# Designing a minibinder for S-adenosylmethionine decarboxylase

The target is a bacterial S-adenosylmethionine decarboxylase proenzyme.

Target sequence: MEHLGRHLILEYWEATNLDNPELTERALTEAALAGGATLLSVRTHQFAPQGVSGVAIIAESHISIHTWPEYNYAAVDIFTCGDRVDPHKMDEVLSRYFRPKRKNITEMLRGLRMEDEVGEDVTADLPEIAAVEAGQL

Starting binder: SVVKEIEAVLRELKKLAKIDGAAEGFFKIMKEIFDEYINTNDPVIKRALRSALLGLKGQVPIYRERNQ

Predicted complex (target, then binder):
């Protein structure tokens, strides 16, 4: 059974270091590398009155974090493709930075239906509907 | 289509950003990624950006709910 990707949905509760964009950028960078991903870029924005949004773009997809320091909470999403990249190592690194005392972890397989339906066909690399409609007009 | 879906989401986020700083930060990141997606010709990068945009779209309801 082939998959286009995996989606690890994480809730970090009773977490710390949630209002520091520079630390968040480092955390995302180290997480991507530890998971074996090819890191393309990292972007963070701090917002008022507090909190950080961050995204690491990797060749295999992305890692995102959105923090709510007022609730000691962060929402983390890790999307990866293939089995060479380990999203659980990414979670491990992020957890060392944000030190949640409690985590909720949900893992979903993405693109499973499209991979099963088309297999090794051209559409597996470029989803047929999205490639046509997103084909830049 | 992905482009139309993301454009609609960005319009909604832009409205929320006027009254919610968290939505503003999210809008800025998502807009930057979308602009890169539109302008890149590298299929590997374009696929990664597309995947990121679809994942980020799924987070938009959080900002809608906190403002209503």
């Amino acid at each position: 059974m082939e998959h286009l990707g995996r989606h690890l949905i994480l809730e970090y509760w009773e977490a710390t270091n949630l209002d520091n964009p520079e630390l968040t950028e480092r955390a995302l960078t180290e997480a991507a590398l530890a998971g074996g991903a090819t890191l393309l870029s990292v972007r963070t924005h701090q917002f008022a009155p507090q909190g950080v949004s961050g995204v690491a773009i990797i060749a295999e997809s992305h890692i995102s974090i959105h923090t709510w320091p007022e609730y000691n909470y962060a929402a983390v999403d890790i999307f990866t493709c293939g089995d060479r990249v380990d999203p659980h190592k990414m979670d491990e690194v992020l957890s060392r930075y944000f030190r949640p005392k409690r985590k909720n972890i949900t893992e979903m397989l993405r693109g499973l239906r499209m991979e099963d339906e088309v297999g090794e066909d051209v559409t597996a690399d470029l989803p047929e509907i999205a490639a046509v409609e997103a084909g830049q007009l | 289509s992905v482009v139309k879906e993301i454009e609609a989401v960005l319009r909604e986020l832009k409205k929320l950003a006027k009254i919610d700083g968290a939505a503003e930060g999210f809008f800025k990141i998502m807009k930057e990624i979308f602009d890169e997606y539109i302008n890149t010709n590298d299929p590997v990068i374009k696929r990664a950006l597309r995947s990121a945009l679809l994942g980020l779209k799924g987070q938009v309801p959080i900002y809608r709910e906190r403002n209503q």

All structures and binding outcomes here are computed predictions, not measurements.

## Helices 2 and 3 against the target's strands

Problem: On binder helix 2, Ile29 rests against target Thr44, His45, Ser53 and Val55, Glu32 pairs with target Arg43 and His45, and Ile33 covers target Val55 and Ile57. Is binding better after I29R, E32L and I33V, or not?

Solution: Not. It is predicted to be far worse, with no reliable placement of the binder. Burying a charge while removing a salt bridge may be responsible.

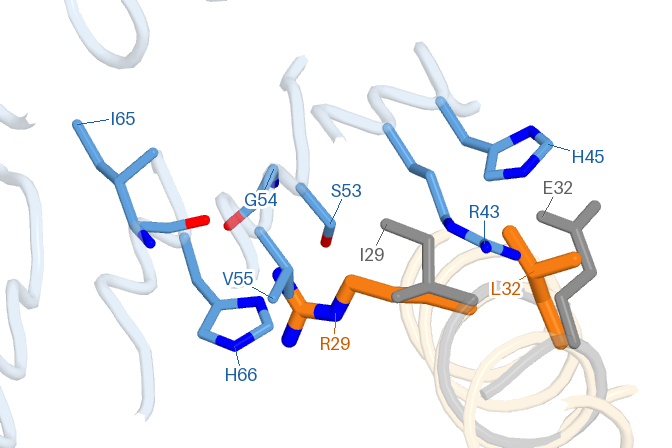
I29R and E32L overlaid on the parent pose near target Arg43, His45 and Val55, with old side chains gray, new ones orange and target residues blue. Each close-up shows one of several predicted models, with close polar atoms joined by dashes; the discussion ignores those that don't recur across predictions.

Problem: Binder Phe26 touches target His66, Ile33 touches target Val55 and Ile57, and Ala48, on helix 3, meets target Ala59. After F26Y, I33F and A48V, how well does this design bind?

Solution: Less well than before, in the prediction. Its pose is uncertain, but larger side chains could crowd a close fit.

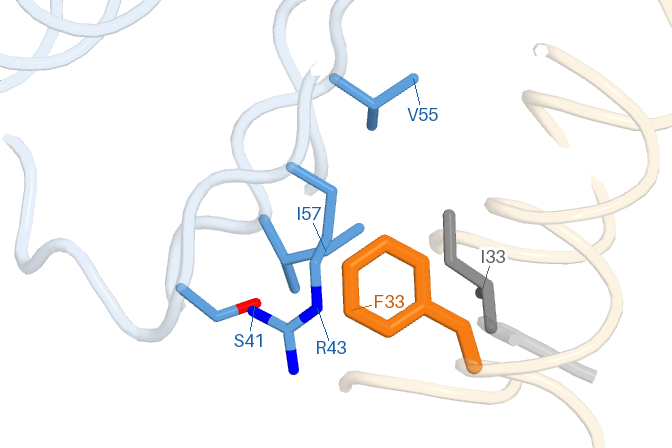
I33F beside target Arg43, Val55 and Ile57.

Problem: Binder Ile33 and Leu49 both contact target Ile57, while Glu36 forms a salt bridge with target Arg43. Can I33Q, E36D and L49F be regarded as beneficial for engaging the target?

Solution: No, together they are predicted to be detrimental. No dependable pose emerges, though a polar glutamine plausibly suits this hydrophobic patch poorly.

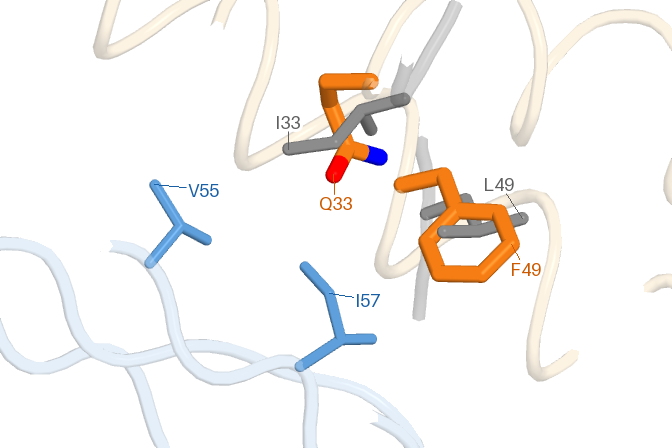
I33Q and L49F with target Val55 and Ile57.

Problem: Binder Phe26 leans on target His66, Tyr63 hydrogen-bonds to that histidine and touches target Trp68, and Arg50 has no lasting partner. Do F26H, R50L and Y63G compromise recognition?

Solution: Yes, predicted recognition is compromised, and the new contacts are unresolved. Glycine removes an aromatic ring and may also loosen helix 3.

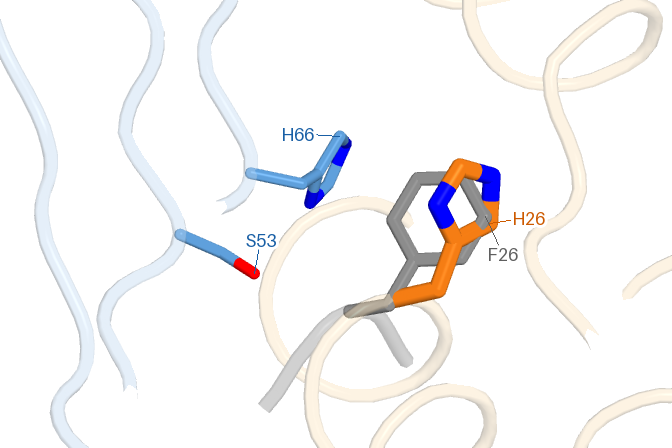
F26H near target Ser53 and His66.

Problem: Binder Glu32 and Glu36 both pair with target Arg43, and Ala48 sits against target Ala59. Is binding better after E32Q, E36K and A48S?

Solution: No, computed binding is much worse, and the binder finds no convincing position. Trading the acids for an amide and a positive charge could repel the arginine.

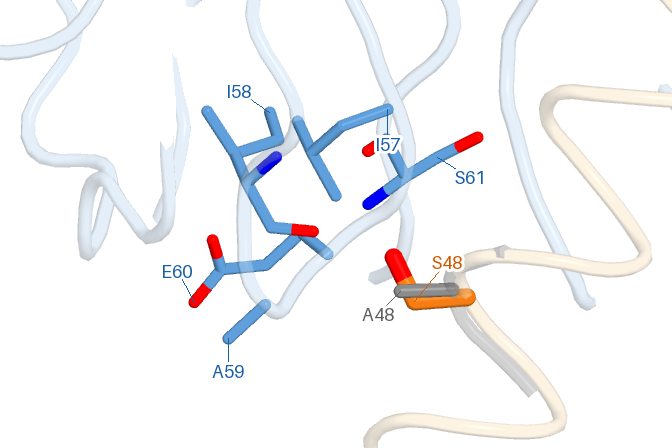
A48S overlaid on the parent pose near target Ile57, Ala59 and Ser61.

## Around target Leu40 and Val55

Problem: The starting binder is still the parent sequence, and its Ile45, on helix 3, only grazes target Leu40. After I45Y, how well does it bind?

Solution: Far better than before, by prediction, and this design becomes the parent sequence. Tyr45 settles against target Leu40, the binder shifts, and Ile29 reaches target Arg43. The longer ring probably spans a gap that isoleucine leaves open.

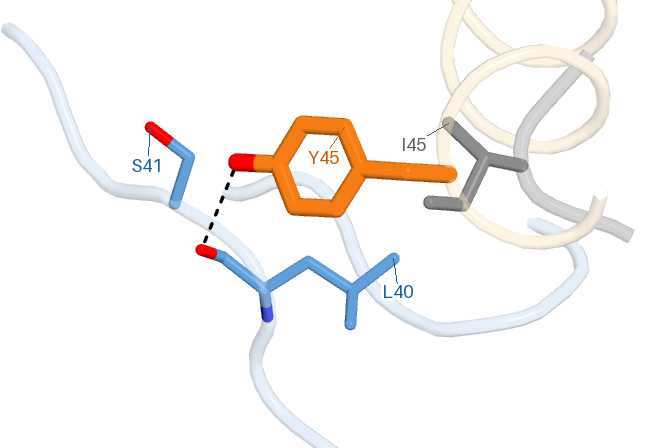
I45Y beside target Leu40 and Ser41.

Problem: Binder Ile29 now nestles among target Arg43, Thr44, His45, Ser53, Gly54 and Val55. Can I29T be regarded as beneficial?

Solution: No, it is predicted to be strongly detrimental. In a shifted pose, Thr29 hydrogen-bonds to target Ser53 but packs only against target Val55, while Tyr45 gains a hydrogen bond to target Arg43. The new bonds apparently cannot repay the lost nonpolar packing.

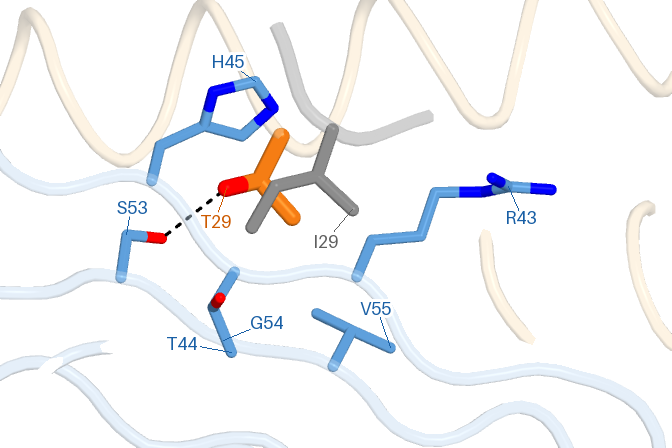
I29T among target His45, Ser53 and Val55.

## Target Trp68, Arg43 and Ile57

Problem: On helix 3, Leu49 brushes target Ile57, Ile62 lacks a consistent contact, and Tyr63 touches target Ala75 and hydrogen-bonds to target Asp77. Do L49H, I62F and Y63F compromise recognition?

Solution: No, predicted recognition improves, and all three mutations join I45Y in the parent sequence. His49 lies against target Ile57, both phenylalanines meet target Trp68, and Phe63 also meets target His66. The pose moves, and Ile29, Ile33 and Glu36 let go of target Arg43. Aromatic packing may outweigh those losses, but no single mutation can take the credit.

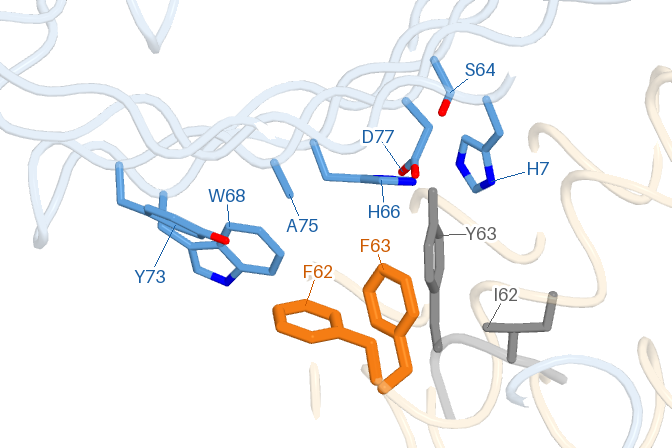
Y63F and I62F near target His66, Trp68 and Asp77.

Problem: Binder Glu32 holds a salt bridge to target Arg43, Glu36 hardly reaches it, and Pro61 has no regular partner. Is binding better after E32H, E36D and P61K, or not?

Solution: Not. Modelled binding is far worse. His32 rests on target Arg43 and Asp36 takes over the salt bridge, but the binder shifts and Phe63 leaves target Trp68. That lost ring contact may contribute.

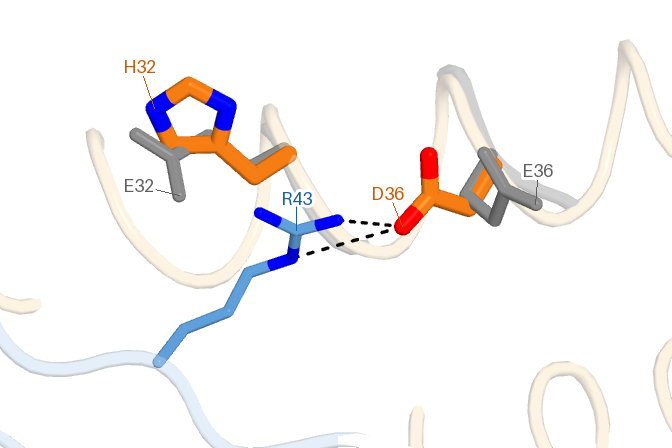
E32H and E36D beside target Arg43.

Problem: Binder Ile33 covers target Val55 and Ile57. After I33Q alone, how well does the design bind?

Solution: Much less well, the prediction says. Gln33 keeps both neighbors, but Tyr45 loses its hydrogen bond to the backbone of target Leu40, and binder Leu56 parts from target Val55. An amide is probably costly to bury against side chains that cannot hydrogen-bond with it.

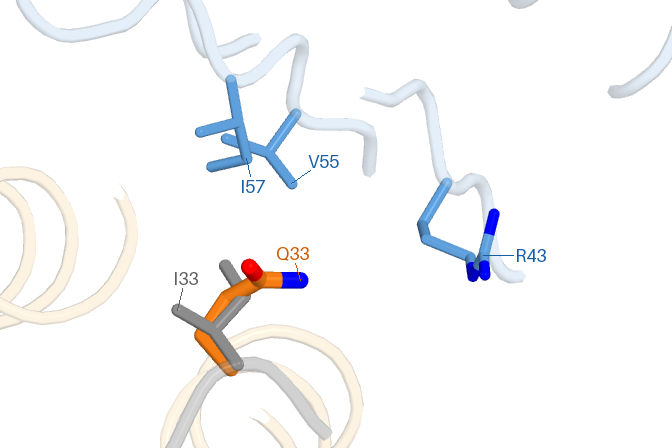
I33Q with target Arg43, Val55 and Ile57.

## The rim and its neighboring contacts

Problem: Arg50, Pro61 and Arg64, on binder helix 3, make no persistent target contact. Can R50L, P61K and R64Q be regarded as beneficial?

Solution: No, they are computed to be highly detrimental. The replacements make no persistent contact either, so the contacts do not explain this result.

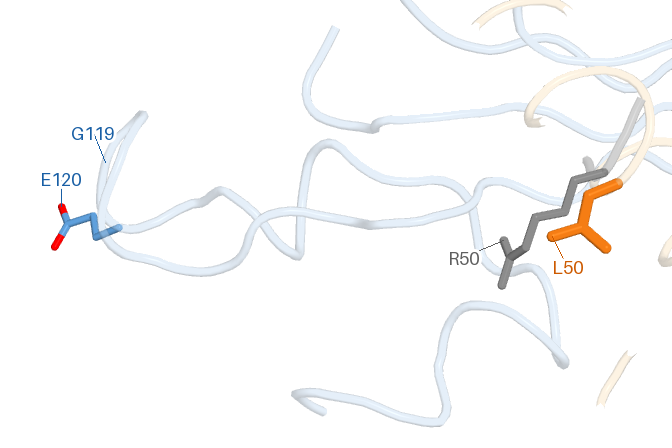
R50L with target Gly119 and Glu120.

Problem: Binder Ala22 touches target Phe47 and Trp68, Ile29 fills the site around target His45 and Val55, and Phe63 meets target His66 and Trp68. Do A22G, I29Y and F63L compromise recognition?

Solution: Yes, predicted recognition suffers severely, leaving no trustworthy pose. Tyrosine may be too large for its site, while the other mutations remove packing surface.

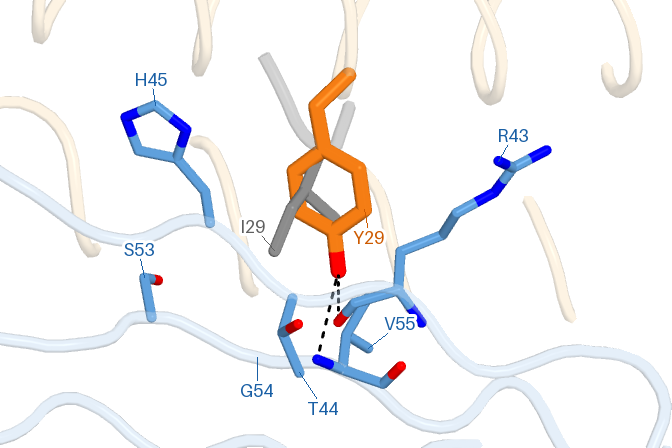
I29Y among target His45, Ser53 and Val55.

Problem: Val44, on binder helix 3, lightly brushes target Leu40 and Ala59. Is binding better after V44E?

Solution: Not better; predicted binding is about unchanged, and the parent sequence stays. Glu44 just skims target Ala59, so its charge can probably remain in water.

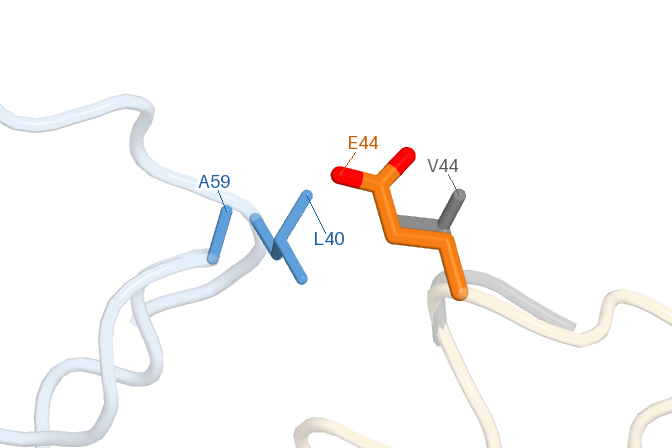
V44E near target Leu40 and Ala59.

Problem: Binder Val44 grazes target Leu40 and Ala59, Arg50 has no fixed partner, and Phe63 contacts target His66 and Trp68. After V44Y, R50K and F63L, how well does the design bind?

Solution: It is expected to bind far less well. Tyr44 only skims target Glu60, Lys50 stays free, and Leu63 scarcely reaches target Trp68. Tyr45 also loses its hydrogen bond, and Leu56 leaves target His62. Removing the Phe63 ring is a plausible cause, though it is not tested alone.

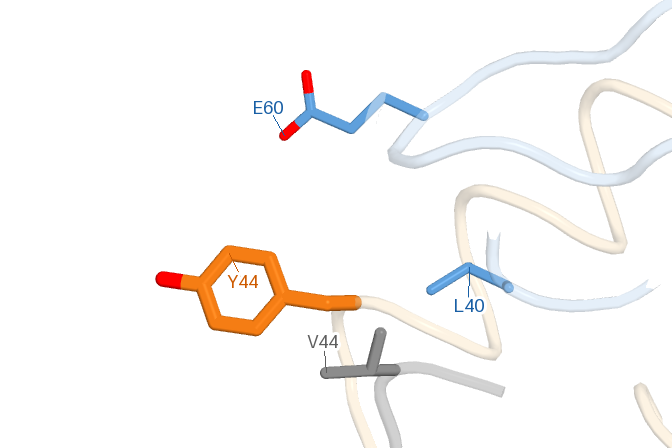
V44Y near target Leu40 and Glu60.

Problem: Binder Gly21 brushes target Phe47 and Ala48, Ala22 touches target Phe47 and Trp68, and Tyr45 grips target Leu40. Can G21M, A22Y and Y45T be regarded as beneficial?

Solution: No, the predicted loss is large. Met21 reaches target Pro49 and Tyr22 adds a hydrogen bond to target Glu70, but Thr45 hardly meets target Leu40 and Phe63 leaves target His66. The added contacts seem unable to replace those lost.

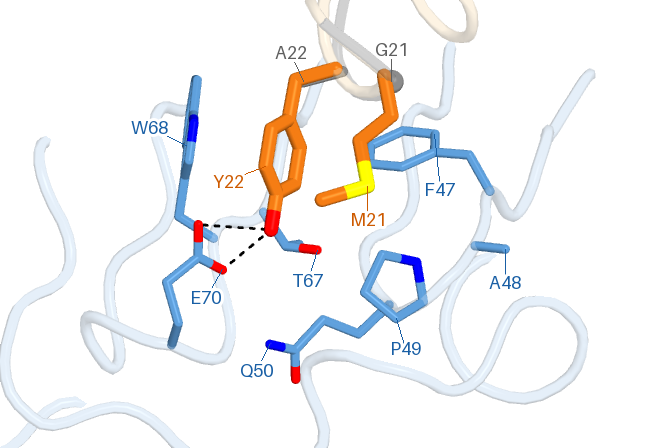
A22Y and G21M near target Phe47, Pro49, Trp68 and Glu70, with the parent overlaid on the new pose.

## Polar side chains on helix 3

Problem: Binder Gln59 hydrogen-bonds to target Ser64, His66 and Asp77. Does Q59E compromise recognition?

Solution: Yes, modelled recognition is compromised. Glu59 keeps the bonds to target Ser64 and His66 but puts a negative charge beside target Asp77, and Tyr45 loses its hydrogen bond. Replacing a hydrogen-bond donor with a repelling charge likely explains the decline.

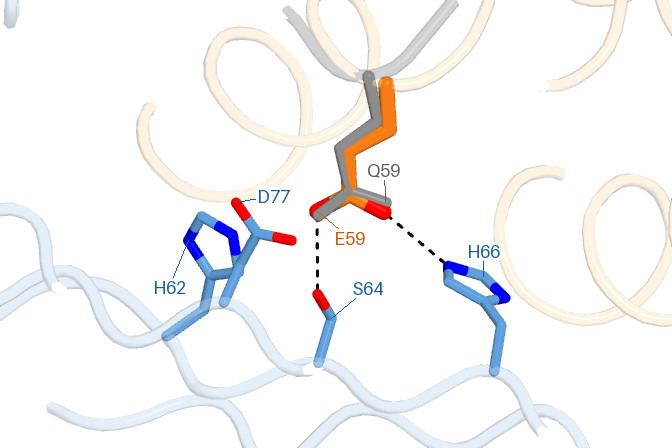
Q59E among target Ser64, His66 and Asp77.

Problem: Binder Arg50 has no stable contact with the target. Is binding better after R50E, or not?

Solution: Not better; it is predicted to be about the same, so the parent sequence is kept. Glu50 also lacks a partner. Elsewhere, Phe26 gains a backbone hydrogen bond to target Ser53, Ile29 trades target Gly54 for Arg43, and Glu32 loses its salt bridge. These changes may be minor or may offset each other.

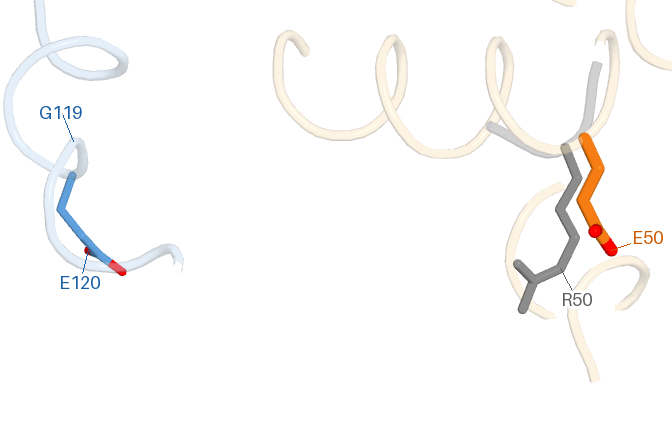
R50E with target Gly119 and Glu120.

## The whole interface

The best design carries I45Y, L49H, I62F and Y63F, and is predicted to bind far better than the start, with a confidently modelled interface.

Final sequence: SVVKEIEAVLRELKKLAKIDGAAEGFFKIMKEIFDEYINTNDPVYKRAHRSALLGLKGQVPFFRERNQ

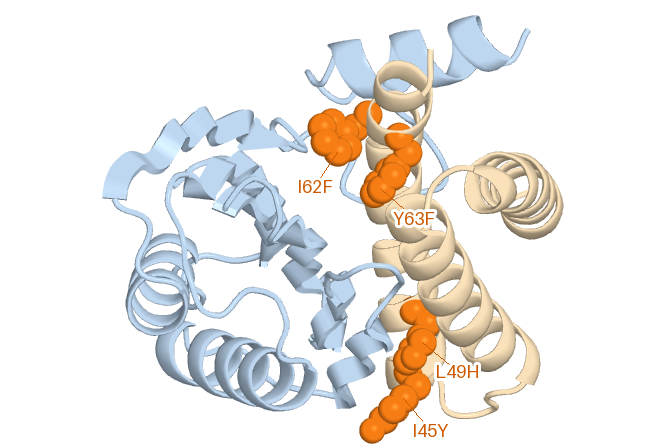
The final complex, with the target pale blue, the binder pale orange and the side chains changed from the start as orange spheres.

On binder helix 2, the predictions favor hydrophobic isoleucines at positions 29 and 33, over the strands bearing target Val55 and Ile57. A polar replacement at either is costly on its own, and bulky aromatics appear only in poorer designs. Ala22 and Phe26 supply further packing. Glu32 complements target Arg43, although that salt bridge can disappear with little predicted effect.

On helix 3, they favor tyrosine at 45 to reach target Leu40, and a neutral glutamine at 59 for target Ser64, His66 and Asp77. Phenylalanines at 62 and 63 against target Trp68 are favored as a group with His49 against target Ile57.

Binder positions 44 and 50 each tolerate glutamate, but the predictions argue against an acid at 59. Shrinking Tyr45 or Phe63, or replacing Pro61 despite its lack of contacts, also looks risky, though that evidence comes only from combined mutations.